Changes to a Small Binder on a TonB C-Terminal Domain-Containing Protein

The surface covered by this binder is made mostly of exposed strand edges and greasy side chains, with charged residues scattered around them. It belongs to a TonB C-terminal domain-containing protein from an Acidobacteriota bacterium, the target throughout. TonB itself is best known for passing energy to transporters in the bacterial outer membrane. The binder is a minibinder of 76 residues. Both the complexes and the binding outcomes described here were computed from models, not measured in a laboratory.

Target sequence: MGDSLFRFAELGEEPLPGELTAPVAVEKVDPAYPPDLIRNGVEGVVMLYAVIHSDGTVGDVRILRGIQDRLDQNARRALEQWRFHPARKNGAPVDLEAVVRIPFKARRLPF
Starting binder sequence: MIFKDYELKKGEQIEIKLKPGRYLFEFEVGGKTLSASIVIEEDSNFYVEVDEDGIFTAYFKKDDDYFYLFNFFYKI

This is the structural model for those sequences.
């Protein structure tokens, strides 16, 4: 186990070969949040692996880290319905592997 | 080209405010080296973190939504 190094730099105007433009979510489906889990304060973040395809669809969704099975599967089902403007490489749409986090916040209603 | 360098341990998060521009990002995580150049089109809050399980992530947060621009993940 070692330290992680991260660094970045702003580039000039000349593009690098293989430069990416990031995907942008354009349709998001909220995951179902069962009311009994809200009442019981079951909350957290589901972390998912996915492929954002060049046609904007989402595939290969897998749970990387879950909260509990019902929320995890609801998050997966929601993410499978999301749509993106895809990543672009040199202007052309490409598939991109992604990690997506879907939060479940058990907010108590004021009353 | 001027690099800004950061080190992260488990449980650490770095928030970086980026103006629109083109950026080269380099990551050395657990002996693996990853790099990407990315176009940022609007003022953005960029986050790099390693969680308690050692998973490295890099993402933009907008309102309450999370947008992961890299498929970087690594367990340490």
């Amino acid at each position: 186990m070692g330290d992680s190094l991260f660094r970045f730099a702003e580039l000039g105007e000349e593009p690098l070969p293989g430069e990416l433009t990031a995907p942008v979510a354009v349709e998001k489906v909220d995951p179902a949040y069962p009311p009994d889990l809200i009442r019981n304060g079951v909350e957290g973040v589901v972390m998912l692996y996915a492929v954002i395809h060049s046609d904007g669809t989402v595939g290969d969704v897998r749970i990387l880290r879950g909260i509990q099975d019902r929320l995890d599967q609801n998050a997966r089902r929601a993410l499978e319905q999301w749509r993106f403007h895809p990543a672009r490489k040199n202007g052309a749409p490409v598939d991109l592997e992604a990690v997506v986090r879907i939060p479940f916040k058990a907010r108590r209603l004021p009353f | 080209m001027i690099f800004k360098d950061y080190e992260l341990k488990k449980g650490e998060q770095i928030e970086i405010k980026l103006k629109p521009g083109r950026y080269l990002f380099e990551f050395e995580v657990g002996g693996k080296t990853l790099s990407a150049s990315i176009v940022i089109e609007e003022d953005s809050n960029f986050y790099v973190e390693v969680d308690e399980d050692g998973i490295f992530t890099a993402y933009f947060k907008k309102d309450d939504d999370y947008f992961y621009l890299f498929n970087f993940f690594y367990k340490i």

On the target, the covered surface includes the strand from Ser4 to Glu10, the stretch from Leu20 to Ala25, and the strand from Leu96 to Pro103. Phe6, Phe8, Val24 and Val99 offer apolar surface. Arg7, Arg65 and Arg101 bring positive charge, while Glu10, Glu13, Glu14 and Glu19 bring negative charge. Each mutant below was compared with the current lead, which at first was the starting design.

1. The first mutant carried D53Y, which put a large aromatic ring in place of a small acid in a binder loop. The verdict on D53Y was reduced binding, as predicted, so the starting design remained the current lead. Neither version was placed reliably on the target by the model, so no contacts could be compared. The change removed a negative charge and added bulk, but nothing here shows which mattered.

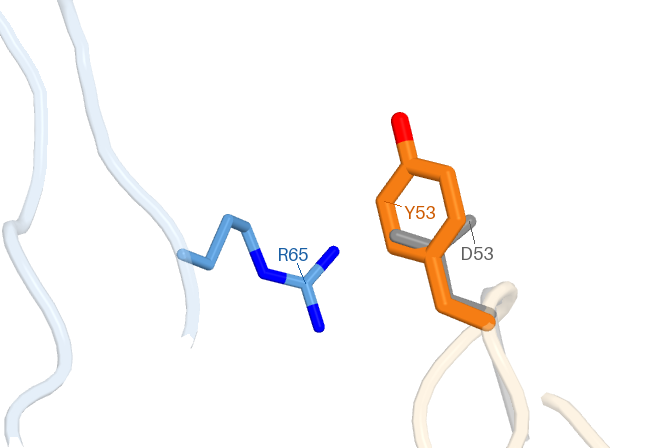
Close-up of D53Y near target Arg65, with the old side chain in gray, the new one in orange and the target residue in blue. Here and below, any dashes link polar atoms that lie close in one sampled model; the discussion ignores those that don't recur across predictions.

2. The next mutant combined Y6W in binder strand 1, R22M in strand 3 and D53E in the loop. Its interface with the target was predicted to be likely worse than that of the current lead, which was kept. Again there was no dependable placement before or after. Y6W enlarged an aromatic ring, R22M removed a positive charge, and D53E kept the acid but lengthened it. With three changes made together, the loss cannot be assigned to any of them.

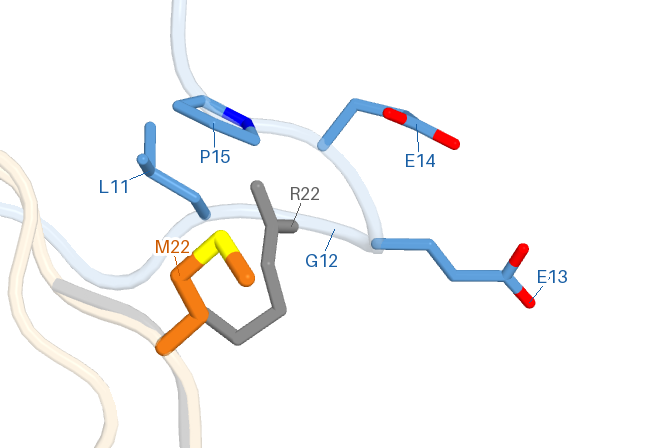
Close-up of R22M, with the old binder laid onto the new pose, beside target residues Leu11, Gly12, Glu13, Glu14 and Pro15.

3. This mutant joined M1L at the binder's first residue, E7A in strand 1 and Y59W in strand 6. The outcome of M1L/E7A/Y59W was a complex predicted to be more stable, and the mutant became the current lead. The old contacts could not be read, but the new ones could: Leu1 packed against target Leu11, Trp59 lay against target Arg101, and Ala7 made only slight contact with target Asp3, Ser4 and Leu5. One plausible inference is that the broad aromatic surface of Trp59 suited the arginine, though the three changes were not separated.

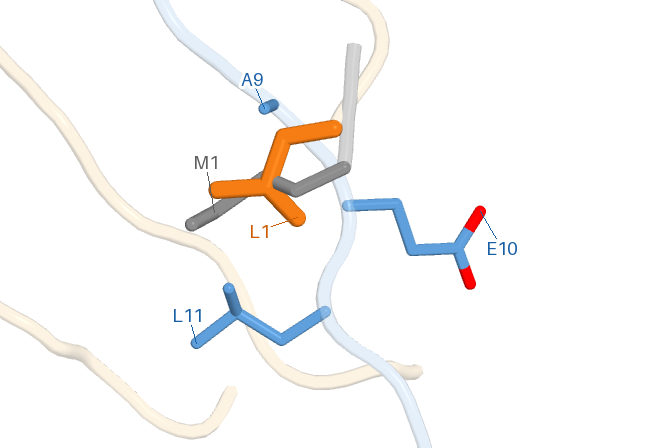
Close-up of M1L with target residues Ala9, Glu10 and Leu11.

4. K75M replaced a charged lysine with an apolar methionine in the loop near the binder's C-terminus. The verdict on K75M was unchanged binding, as predicted, and the current lead stayed in place. Lys75 had no lasting contact with the target, whereas Met75 grazed target Leu96 and Glu97. So slight a contact probably added little.

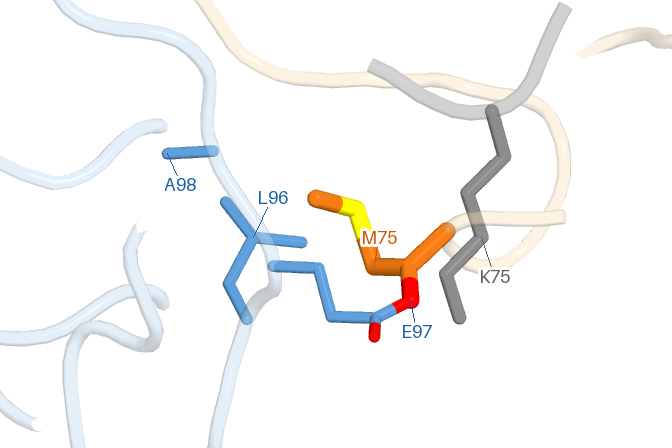
Close-up of K75M, with the old binder laid onto the new pose, near target residues Leu96, Glu97 and Ala98.

5. I2T exchanged an apolar side chain for a smaller, more polar one in the loop at the start of the binder. The interface was predicted to be likely equal to that of the current lead, which was not replaced. Ile2 had brushed target Phe8 and Ala9, and Thr2 did the same. Residue 2 was probably too marginal to the interface for this swap to matter.

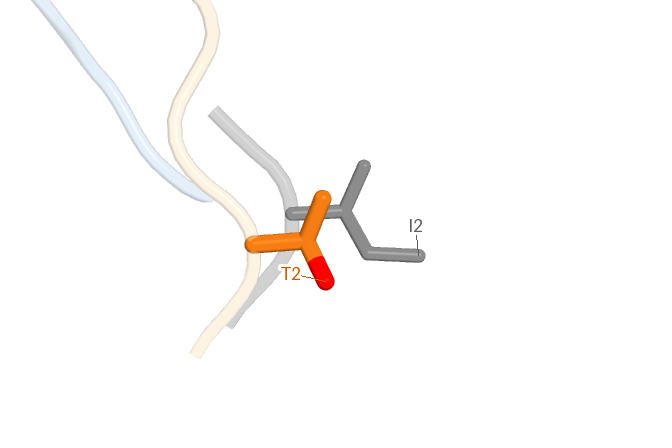
Close-up of I2T, where no target residue lies close enough to be drawn.

6. This mutant carried F27I in strand 3 and Y68L/L69I in a loop of the binder. The outcome of F27I/Y68L/L69I was a complex predicted to be about as stable as before, so the current lead was retained. Phe27 had packed against target Phe6, while Ile27 only skimmed Leu5 and Phe6. Tyr68 had hydrogen-bonded to the backbone of target Pro23 and packed on Pro23 and Phe84; Leu68 instead lightly met Ala98 and Val99. Residue 69 lost both its backbone pairing and its packing with Val99. Binder Phe56 gained packing on Phe6, but the contacts do not fully explain why so many losses carried no predicted cost.

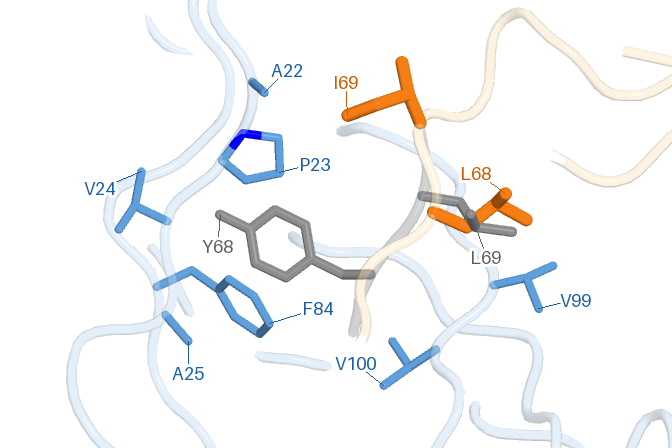
Close-up of Y68L and L69I with nearby target residues including Pro23, Val24, Phe84, Val99 and Val100.

7. Here F3I, F67A and Y74Q were made together, all in binder loops. The verdict on F3I/F67A/Y74Q was unchanged binding, as predicted, and the current lead was kept. Phe3 had packed firmly on target Arg7, Phe8 and Ala9, and Ile3 touched the same residues only lightly. Ala67 gained a backbone pairing with Arg101, while residue 74 had no steady contact in either form. Elsewhere, binder Val39 and Glu42 gained contacts with target Thr21, Ala22 and Val24, but Leu1 lost Leu11, Asp5 lost Arg7, and Asp51 lost its salt bridge with Arg65. These gains and losses may have offset one another.

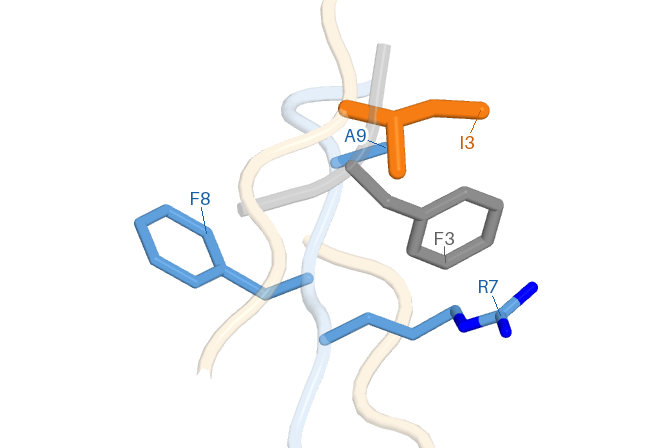
Close-up of F3I against target residues Arg7, Phe8 and Ala9.

8. V39T changed one residue in strand 4 of the binder, trading an apolar valine for a threonine of similar size but greater polarity. The interface was predicted to be likely far better than that of the current lead, and V39T was carried forward. Val39 had packed on target Glu19 and paired through its backbone with Leu20; Thr39 held no steady contact. Binder Ser37 instead paired with the backbone of Ala22, and its side chain hydrogen-bonded to Thr21 and to the backbone of Leu20. Packing of binder Arg22 on Glu19 was lost. The polar threonine may have favored this new arrangement, but the contacts do not show how.

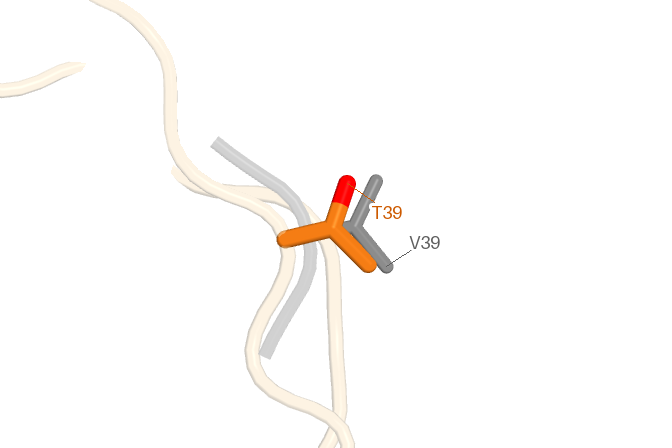
Close-up of V39T, with the old binder laid onto the new pose and no target residue close enough to be drawn.

9. S37R placed a long, positively charged side chain at the neighboring strand 4 position. The outcome of S37R was a complex predicted to be far less stable, and the current lead was kept. Ser37 had hydrogen-bonded through its side chain to target Glu19, Thr21 and the backbone of Leu20, while its own backbone paired with Leu20 and Ala22. With Arg37, the model no longer gave a reliable placement. Although arginine's charge is opposite to that of Glu19, its size was probably a poor fit for the place serine had occupied.

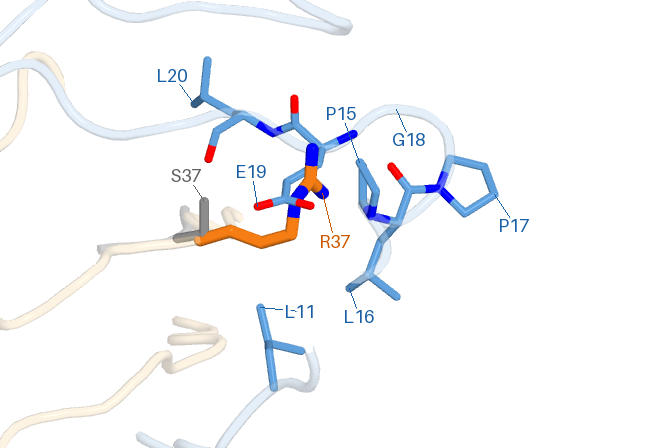
Close-up of S37R, with the mutant laid onto the earlier design's pose, near target residues including Leu16, Pro17, Glu19 and Leu20.

10. Y74A cut a large aromatic side chain down to a methyl group in the C-terminal loop of the binder. The verdict on Y74A was unchanged binding, as predicted, so the current lead stood. Tyr74 had packed on target Val99, and Ala74 had no steady contact. Binder Phe70 gained packing on Ala22 and Phe73 on Leu64, while Ser37 lost its bond to Thr21 and Phe56 its packing on Leu5. The new aromatic contacts may have made up for what was lost.

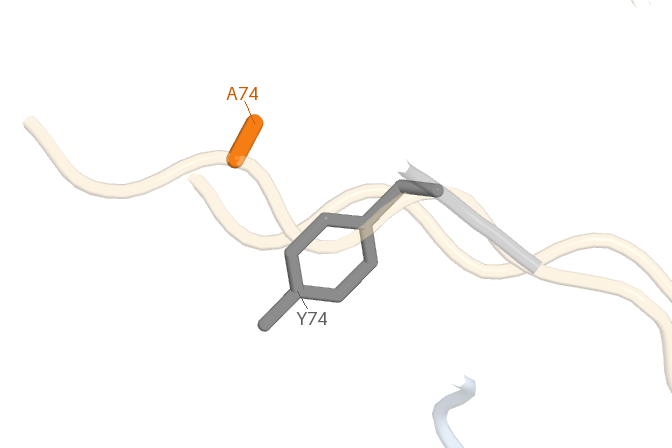
Close-up of Y74A, with the old binder laid onto the new pose and no target residue close enough to be drawn.

11. This mutant combined S37I in strand 4 with F72M and K75Y in the C-terminal loop. Its interface was predicted to be likely far worse than that of the current lead, which was retained. Before the change, Ser37 held the polar contacts and backbone pairing described above, Phe72 lightly touched target Ala98 and Val99, and Lys75 made no steady contact. Afterward, no reliable placement remained. Isoleucine cannot form serine's side-chain hydrogen bonds, which may have contributed, but the other two changes were not tested apart from it.

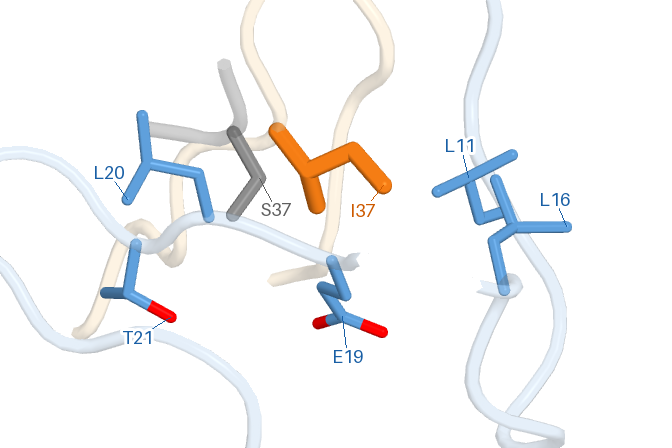
Close-up of S37I with target residues Leu11, Leu16, Glu19, Leu20 and Thr21.

12. Here F3W, A7Y and N71L were combined, at the binder's start, in strand 1 and in the C-terminal loop. The outcome of F3W/A7Y/N71L was a complex predicted to be more stable, and it became the current lead. Trp3 packed on the same target residues as Phe3: Arg7, Phe8 and Ala9. Residue 7 moved from packing on Asp3 as alanine to packing on Leu5 as tyrosine. Asn71 had grazed Pro23, Phe84 and Val100, and Leu71 grazed Glu97, Ala98 and Val99. Binder Leu1 also gained Ala9, and Asp5 gained Leu5. Larger apolar and aromatic surface probably helped, but the credit cannot be divided.

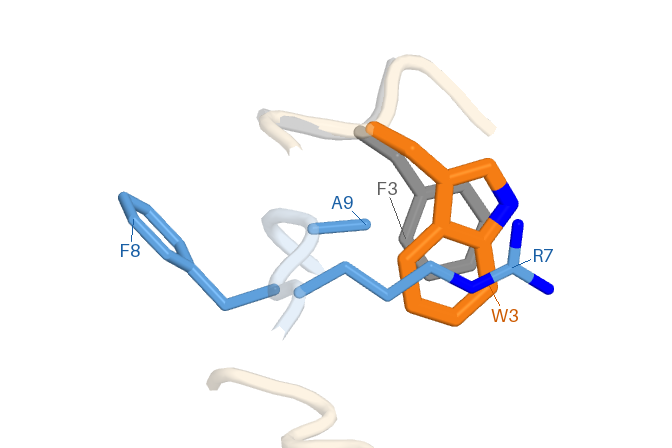
Close-up of F3W against target residues Arg7, Phe8 and Ala9.

13. Y23F and L24M in strand 3 were joined by A36M in strand 4. The verdict on Y23F/L24M/A36M was unchanged binding, as predicted, and the current lead was not replaced. Residue 23 packed on target Phe8 and Glu10 with or without its hydroxyl. Residue 24 kept its backbone pairing with Ala9 and its packing on Leu11. Met36 still packed on Leu20 and added Ala22 and Leu96. The chemistry at these positions stayed largely similar, which may be why little changed.

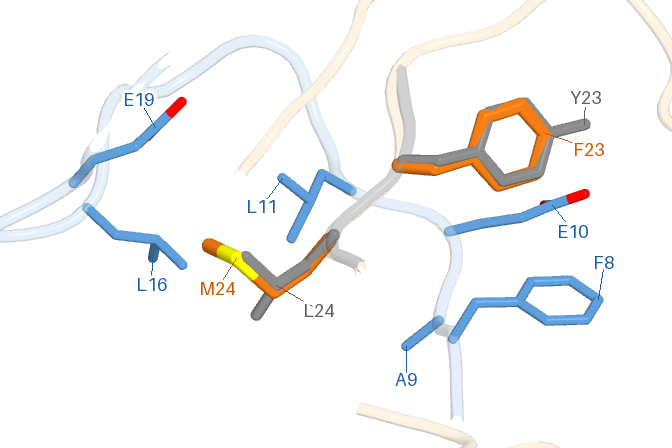
Close-up of Y23F and L24M with target residues including Phe8, Ala9, Glu10 and Leu11.

14. S37R was tested again, now in the newer lead. Its interface was predicted to be likely far worse than that of the current lead, which was kept. Ser37 no longer bonded to target Thr21 in this lead, but it still bonded to Glu19 and to the backbone of Leu20, and still paired with Leu20 and Ala22. Arg37 again left the model without a dependable placement. The same inference holds: arginine was probably too large here.

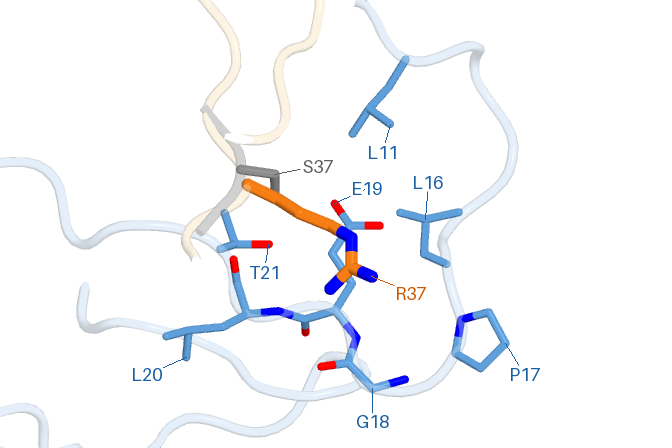
Close-up of S37R, with the mutant laid onto the earlier design's pose, near target residues including Leu16, Glu19, Leu20 and Thr21.

15. E28Q removed a negative charge from strand 3 of the binder while keeping the side chain's size and polarity. The outcome of E28Q was a complex predicted to be about as stable as before, and the current lead remained. The backbone pairing with target Leu5 survived, and Gln28 also packed on Leu5. The preserved pairing may explain the tolerance.

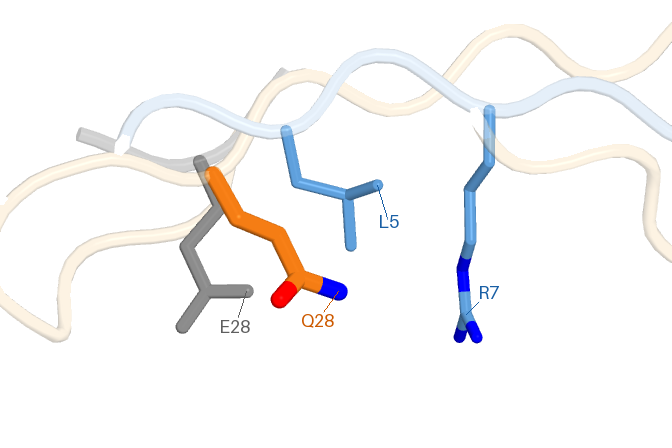
Close-up of E28Q with target residues Leu5 and Arg7.

16. E28M put an apolar side chain at the same position. The verdict on E28M was unchanged binding, as predicted, so the current lead was kept. The backbone pairing with target Leu5 again persisted, and Met28 packed on both Leu5 and Arg7. That extra packing brought no clear predicted gain, so the side chain here probably matters less than the backbone.

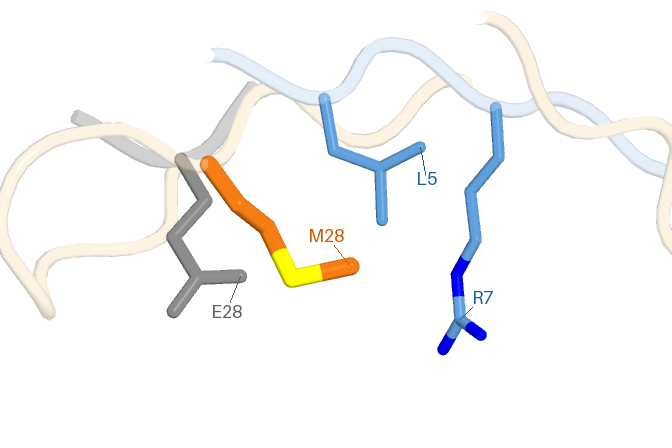
Close-up of E28M with target residues Leu5 and Arg7.

17. This mutant combined V29S in strand 3, S37R in strand 4 and Y68M in a loop. Its interface was predicted to be likely far worse than that of the current lead, which was retained. Ser29 gained a hydrogen bond to target Ser4, and residue 68 shifted its packing from Val24 to Val100. Arg37 did make contacts this time: it packed on Leu16 and Glu19, bonded to the backbone of Pro17 and kept the pairing with Leu20. It lost the pairing with Ala22, however, and binder Asp51 and Asp53 lost their salt bridges with Arg65. Losing those paired charges may have hurt, although the three changes were not separated.

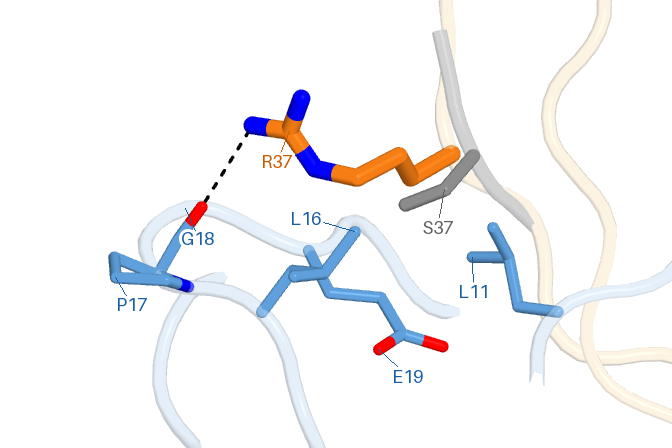
Close-up of S37R, with the old binder laid onto the new pose, near target residues Leu11, Leu16, Pro17, Gly18 and Glu19.

18. W3E at the binder's start, Y6I in strand 1 and D65L in a loop were made together. The outcome of W3E/Y6I/D65L was a complex predicted to be far less stable, so the current lead was not replaced. Trp3 had packed on target Arg7, Phe8 and Ala9, while Glu3 reached only Ala9. Ile6 kept the backbone pairing with Phe6 but lost packing on Phe8. Residue 65 merely grazed Pro103 in both forms, and binder Leu1 lost Ala9. Reduced aromatic packing around Phe8 is a likely contributor, but no single change can be blamed.

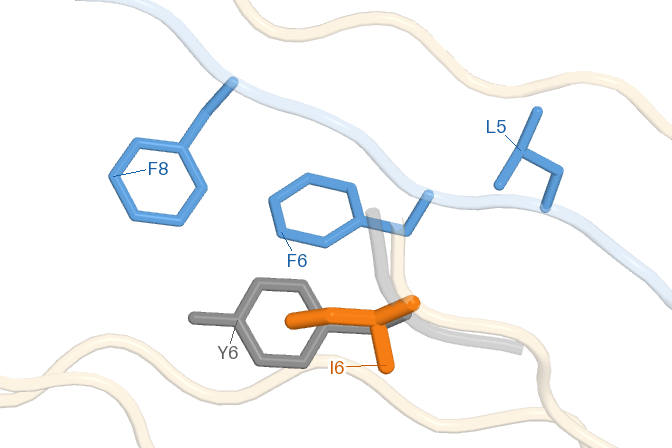
Close-up of Y6I with target residues Leu5, Phe6 and Phe8.

The best design overall was the mutant from paragraph 12, which kept the earlier gains. It differs from the start by M1L, F3W, E7Y, V39T, Y59W and N71L, and is predicted to bind far better than the starting design.

Final binder sequence: LIWKDYYLKKGEQIEIKLKPGRYLFEFEVGGKTLSASITIEEDSNFYVEVDEDGIFTAWFKKDDDYFYLFLFFYKI

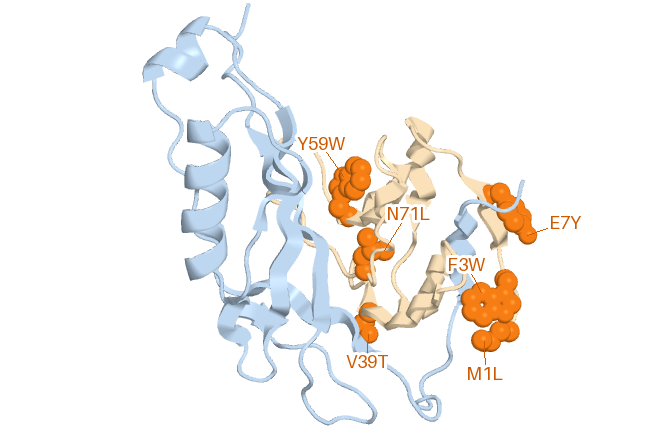
The whole final complex, with the target in pale blue, the binder in pale orange and the side chains that differ from the start as orange spheres.

What this target wants from a binder, as far as the predictions favor anything, is a strand framework with apolar and aromatic packing around it. In the final model, binder strands 1 and 3 pair through their backbones with target residues between Ser4 and Leu11, and Ser37 pairs with Leu20 and Ala22. Position 37 gives the clearest warning. The predictions favor keeping the small, polar serine, since arginine alone was far worse in two leads, and mutants carrying arginine or isoleucine with other changes were also far worse. At position 39, threonine was strongly favored over valine in a direct comparison.

Near target Phe8, a broad aromatic at position 3 looks suitable. Isoleucine there was tolerated in one combination, while glutamate belonged to a combination that fared far worse. Leucine at position 1, tyrosine at 7 and tryptophan at 59 also belong to favored combinations, though none was isolated. Charge can be matched too: in the final model, binder Asp51 and Asp53 form salt bridges with Arg65, Glu49 with Arg101, and Arg22 with Glu19. Replacing Asp53 with tyrosine was predicted to be worse, and even glutamate there appeared in a worse combination, so that aspartate is best left alone. Positions 2, 28, 74 and 75 each accepted a single change with little predicted effect, which makes them safer places to vary. The main things to avoid are bulk at position 37 and, more tentatively, acidic side chains against the apolar surface around Phe8.